The target was twitching motility protein PilT from Bacteroidia.

Target sequence: MIQVSFRFYEELNNYLPEELRQVWVESNIETKASIGEIIQSLGIPPDEIDLVLVNQQSKSLDYLLQDGDRVSIFPVFESFDLSEMNQLREKPLRNPSFILDVHLGRLCKYLRMLGWDTLYSNQYTPEQMIELSLQEKRILLSRSIQLTRHKQLTHAWWVRSSNPLEQLKDLVTRLDLSSQADPLTRCLNCNNKLISIDKTEVVGRLEDRTAKYYSEFFVCRKCDQIYWKGSHYENMVKFIEQHLQTVN

Starting nanobody, numbered sequentially along the chain: QVQLVESGGGLVQTGGSLRLSCAASGRTFSIFMMGWFRQAPGKEREFVSSISRKGIISFYANSVKGRFTISRDNAKNTVYLQMNSLKAEDTAVYYCAAIVPVGKTKGGREFKRYWGQGTQVTVSS

All structures and changes in binding described here were computed, not measured.

## Variant 1: position 109

The interaction made by the Arg109Gln variant was predicted to gain strength over the starting design. In CDR3, Arg109 had packed against target Tyr15 and hydrogen-bonded to the backbone of Gly43. Glutamine gave these up, kept the backbone pairing with Asn14 and added a backbone hydrogen bond to Arg21. Removing a positive charge near that target arginine may have helped. This became the working design.

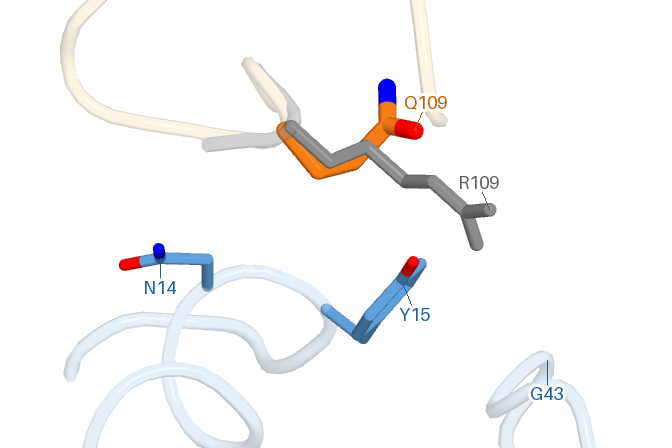
Arg109Gln beside target Asn14, Tyr15 and Gly43, with the old side chain gray, the new one orange and target residues blue. Here and below, any dashes link polar atoms that lie close in one sampled model; the description keeps to bonds found in a majority of the models.

## Variant 2: positions 56 and 111

With Ile56Lys + Phe111Val, the modelled complex was about as stable as before. In CDR2, Lys56 exchanged packing on target Ile38 for a salt bridge with Glu30 and contacts with Glu37 and Ser41. In CDR3, Phe111 had covered target Tyr15, Leu16 and Pro17, whereas the smaller valine only grazed the surface. Gains and losses may have cancelled, and neither change was kept.

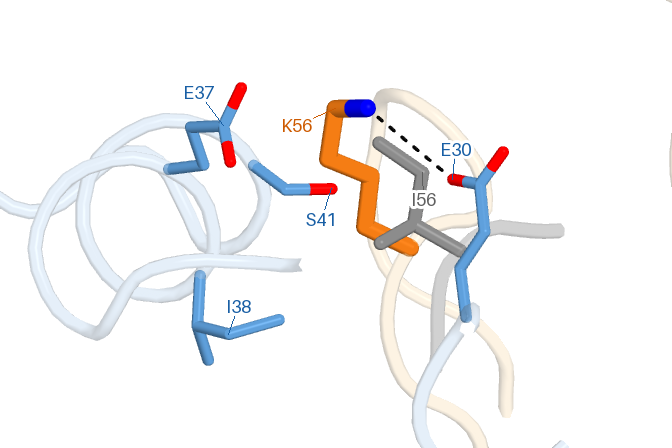
Ile56Lys with target Glu30, Glu37, Ile38 and Ser41.

## Variant 3: positions 32 and 113

For predicted binding, Phe32His + Arg113Tyr was beneficial. Position 32, in CDR1, made no lasting contact with either side chain. In CDR3, Arg113 had formed salt bridges with target Glu18 and Glu19, while tyrosine lay against Glu19 and hydrogen-bonded to it. Exposed salt bridges often contribute little, which might explain why they were dispensable, but neither change was tested alone. Both entered the working design.

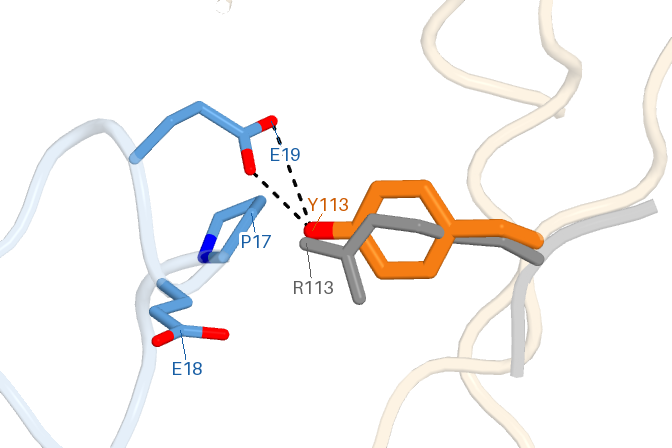
Arg113Tyr with target Pro17, Glu18 and Glu19.

## Variant 4: positions 59 and 108

The Phe59Asp + Gly108Asp variant lost a great deal of predicted strength against the working design and was dropped. No reliable binding arrangement emerged. Phe59, in CDR2, had rested on target Leu20, Val25, Ser27 and Leu42, while Gly108, in CDR3, had only brushed Asn14. Placing a charge on that largely hydrophobic patch under Phe59 was a plausible cause, although Asp108 could have contributed.

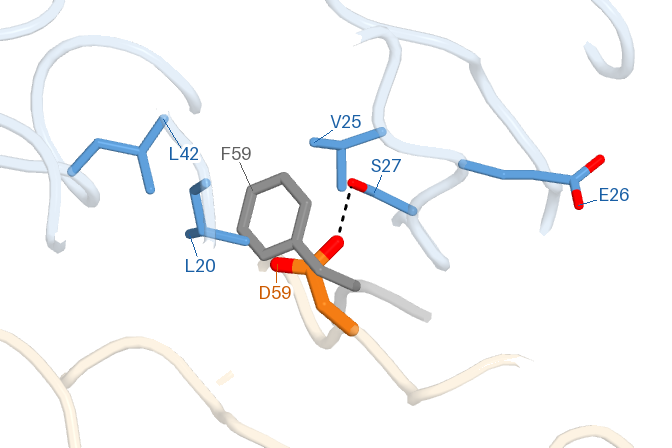
Phe59Asp with target Leu20, Val25, Ser27 and Leu42.

## Variant 5: positions 108 and 113

Once the binder acquired Gly108Leu + Tyr113Glu, the complex was predicted to be less stable. Leu108 reached target Glu11, but Glu113 lost the tyrosine's hold on Glu19, perhaps through charge repulsion. The binder also shifted, gaining contacts with target Pro17, Leu20 and Ser41 but losing its backbone bonds from Tyr60 to target Glu26 and from Gln109 to target Asn14. The working design stood.

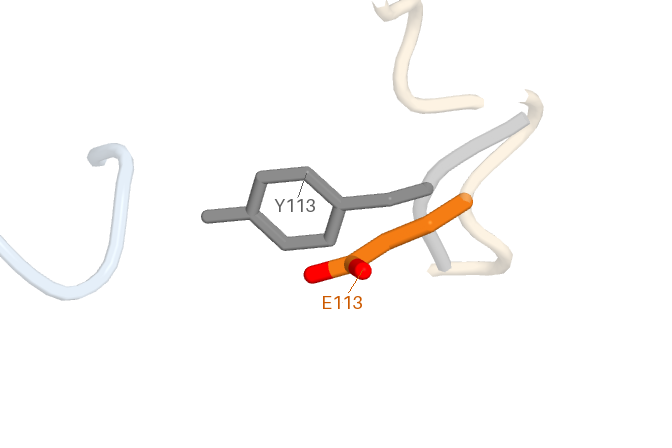
Tyr113Glu, with the old binder laid onto the new pose and no target residue close enough to draw.

## Variant 6: positions 58 and 59

Ser58Thr + Phe59Met was strongly detrimental to predicted binding, left the binder's placement uncertain and was discarded. Ser58, in CDR2, had paired backbone to backbone with target Asn28, on a strand. Threonine could in principle do the same, so the flexible methionine may have been a poor substitute for the flat ring against target Leu20, Val25 and Leu42. The two effects were not separated.

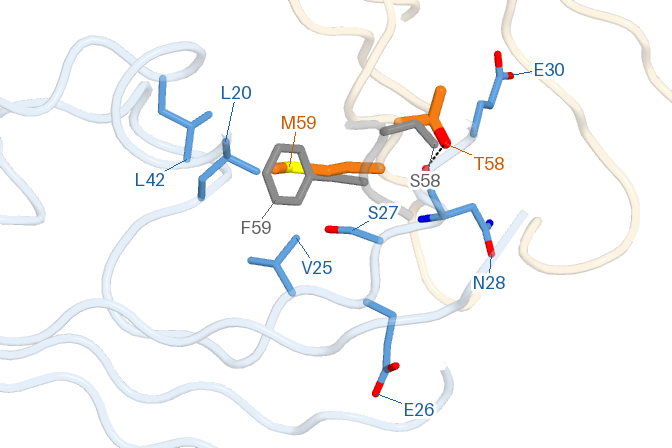
Ser58Thr + Phe59Met with target Leu20, Val25, Asn28 and Leu42.

## Variant 7: positions 57 and 113

The interaction made by Ile57Gln + Tyr113Arg was computed to be far weaker, with no dependable model of the complex. Ile57, in CDR2, had nestled against target Phe6, Ser27, Ile29 and Ile38. Arg113 displaced the tyrosine that held target Glu19, but earlier designs had accommodated it. Suspicion therefore fell more on the polar glutamine in a hydrophobic site. Neither change was retained.

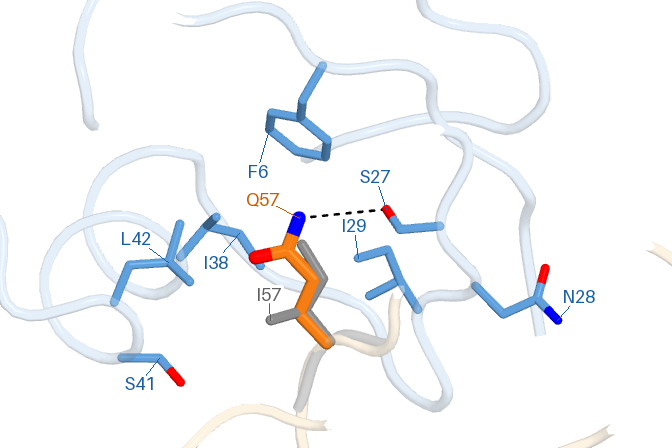
Ile57Gln with target Phe6, Ser27, Ile29 and Ile38.

## Variant 8: positions 58 and 111

With Ser58Asn + Phe111Arg, the predicted complex was much less stable. Asn58 preserved the backbone bond to target Asn28. Arg111 left the Tyr15, Leu16 and Pro17 surface and formed a salt bridge with target Glu18, but lay against the like-charged Arg21. The binder's backbone bonds to Glu26 and Asn14 also disappeared. Lost packing and repulsion may have outweighed the salt bridge, and the pair was set aside.

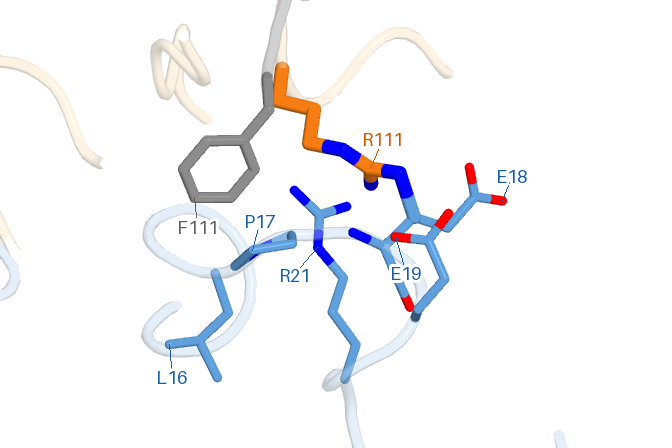
Phe111Arg with target Leu16, Pro17, Glu18 and Arg21, the old binder laid onto the new pose.

## Variant 9: positions 99 and 113

For predicted binding, Ile99Tyr + Tyr113Asn was roughly neutral. Ile99, in CDR3, had touched only target Pro17. Tyrosine added packing on Leu16 and hydrogen bonds to Arg21 and the backbones of Asn14 and Leu16. However, Asn113 let go of target Glu19, and the binder's backbone bonds to Glu26 and Asn14 were lost. These effects apparently balanced, leaving the working design unchanged.

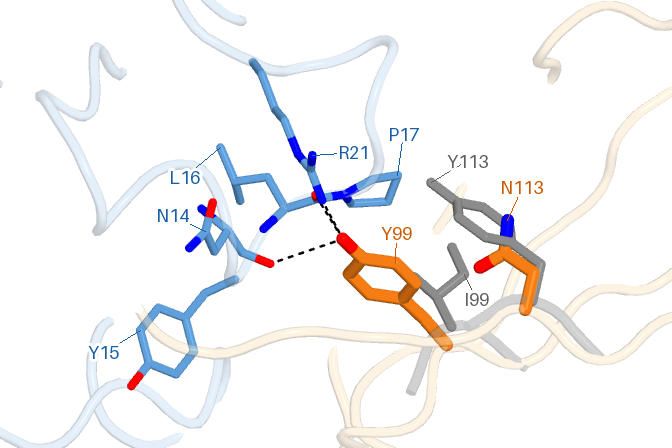
Ile99Tyr + Tyr113Asn with target Asn14, Leu16, Pro17 and Arg21, the old binder laid onto the new pose.

## Variant 10: positions 52 and 109

The Ser52Val + Gln109Tyr variant gained greatly in predicted strength and became the working design. In CDR2, Ser52 had made no steady contact, and valine lightly touched target Ser41 and Leu42. Tyr109 kept the Asn14 backbone bond and the Tyr15 packing that glutamine had by then acquired. It gave up Arg21 but packed on Gly43 and hydrogen-bonded to its backbone, perhaps offering the original arginine's reach without its charge. Binder His32 also engaged target Leu42, and binder Met33 met Pro17. The gain belonged to the pair.

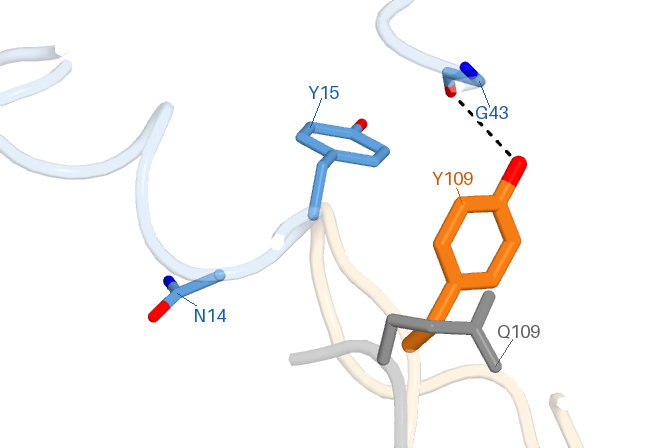
Gln109Tyr with target Asn14, Tyr15 and Gly43.

## Variant 11: positions 99 and 108

After Ile99Phe + Gly108Ala, the complex was expected to be far less stable, and both changes were dropped. Phe99 packed on target Pro17 as isoleucine had, and Ala108 sat more closely on Asn14. Nearby, binder Tyr109 lost its hydrogen bond to target Gly43, binder Tyr113 lost one to the Glu18 backbone, and binder Gly107 switched from Tyr15 to Asn14. Added bulk or reduced flexibility may have reshaped CDR3, though the contacts did not clearly explain so large a loss.

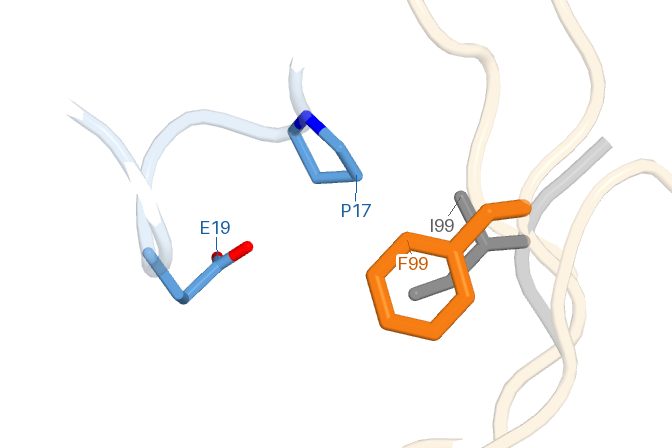
Ile99Phe with target Pro17 and Glu19.

## Variant 12: position 57

Ile57Val was essentially neutral for predicted binding and was not adopted here. The shorter side chain no longer reached target Phe6 or Ser27 but still packed on Ile29 and Ile38. Together with the glutamine result, this suggested that hydrophobic character mattered more than length.

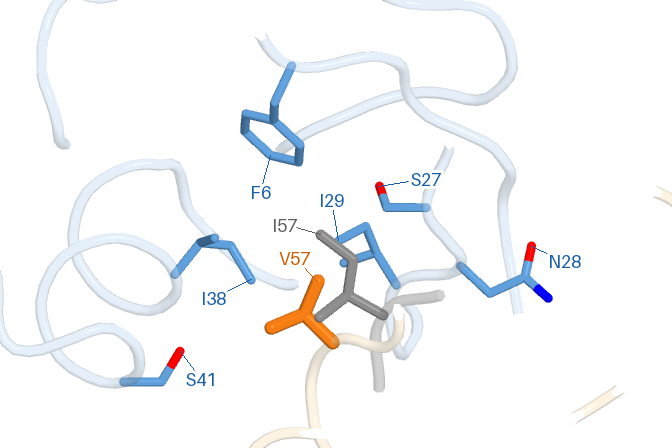
Ile57Val with target Phe6, Ser27, Ile29 and Ile38.

## Variant 13: positions 57 and 103

The Ile57Val + Gly103Lys variant kept about the predicted strength of the working design and did not replace it. Val57 again held target Ile29 and Ile38. Position 103, in CDR3, stayed clear of the target as either glycine or lysine. Binder Gly107 lost its backbone bond to target Tyr15 at no evident cost.

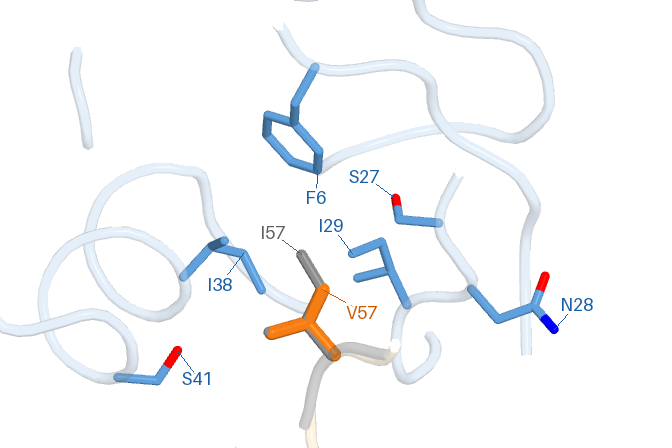
Ile57Val near target Phe6, Ile29 and Ile38.

## Variant 14: positions 58 and 59

With Ser58Asn + Phe59Glu, the modelled complex was far less stable and had no trustworthy geometry, so the pair was discarded. Asn58 had preserved the backbone bond to target Asn28 in variant 8, although that design also fared badly. The likelier problem was an acid replacing the ring on target Leu20, Val25 and Leu42, close to the acidic Glu26.

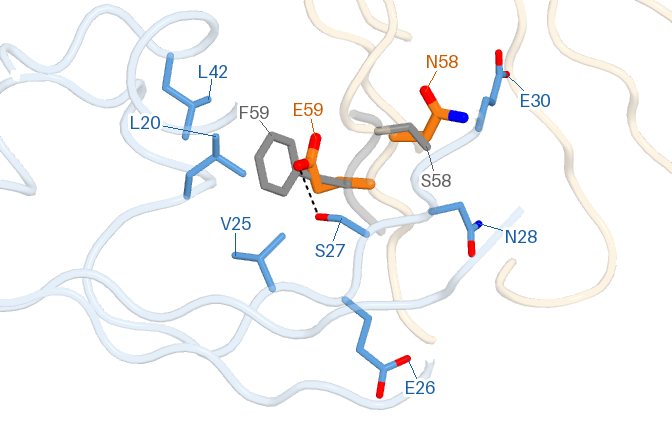
Ser58Asn + Phe59Glu with target Leu20, Val25, Glu26, Asn28 and Leu42.

## Variant 15: positions 57 and 101

For predicted binding, Ile57Val + Pro101Ile was beneficial, and both changes were kept. Val57 packed on target Ile29 and Ile38 as before. Since it had been neutral alone, the gain pointed to Pro101Ile, at least alongside valine. Neither proline nor isoleucine at this CDR3 position made steady contact, so any effect was probably indirect, perhaps through loop shape. Binder Val52 settled onto target Ser41, while binder Ile56 left Ala33 for Glu37 and Ser41.

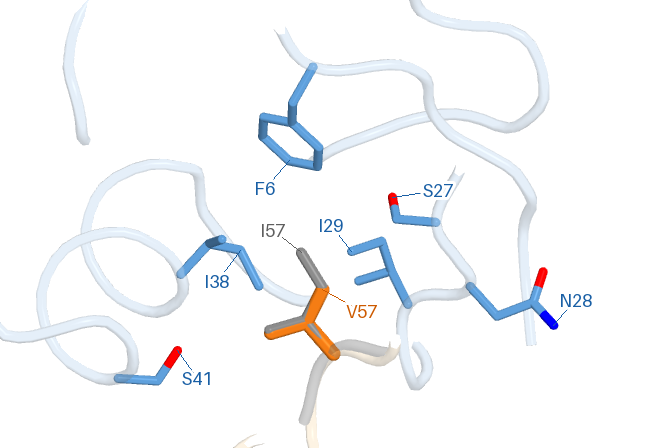
Ile57Val with target Ile29, Ile38 and Ser41.

## What the predictions favored

The best design overall was variant 15, carrying Phe32His + Ser52Val + Ile57Val + Pro101Ile + Arg109Tyr + Arg113Tyr. It was predicted to bind far better than the start, through a confidently modelled interface.

Final sequence: QVQLVESGGGLVQTGGSLRLSCAASGRTFSIHMMGWFRQAPGKEREFVSSIVRKGIVSFYANSVKGRFTISRDNAKNTVYLQMNSLKAEDTAVYYCAAIVIVGKTKGGYEFKYYWGQGTQVTVSS

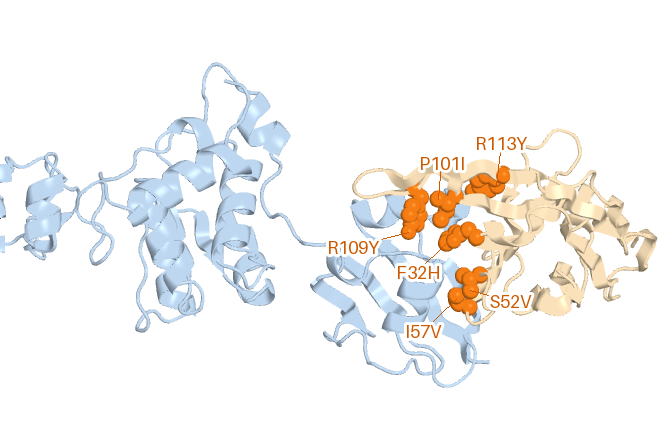
The final complex, with the target pale blue, the binder pale orange and side chains that differ from the start shown as orange spheres.

The predictions favored a binder whose residues 56, 58 and 60 paired through their backbones with target Glu30, Asn28 and Glu26, with hydrophobic side chains between them. Position 57 suited isoleucine or valine against target Ile29 and Ile38. Position 59 suited phenylalanine against target Leu20, Val25 and Leu42, and every variant replacing it fared far worse, though each carried a second change. Binder His32 and Val52 added contacts at target Leu42 and Ser41.

In CDR3, the models favored uncharged aromatic residues: Tyr109 spanning target Tyr15 and Gly43, Phe111 over target Tyr15, Leu16 and Pro17, and Tyr113 on target Glu19. Isoleucine served at 99 and 101, and no variant replacing Gly108 did well. On the evidence of paired changes, the things to avoid were acids at 59 or 113, a polar side chain at 57, and positive charge near target Arg21. Variants that added a salt bridge while giving up hydrophobic packing brought no predicted gain.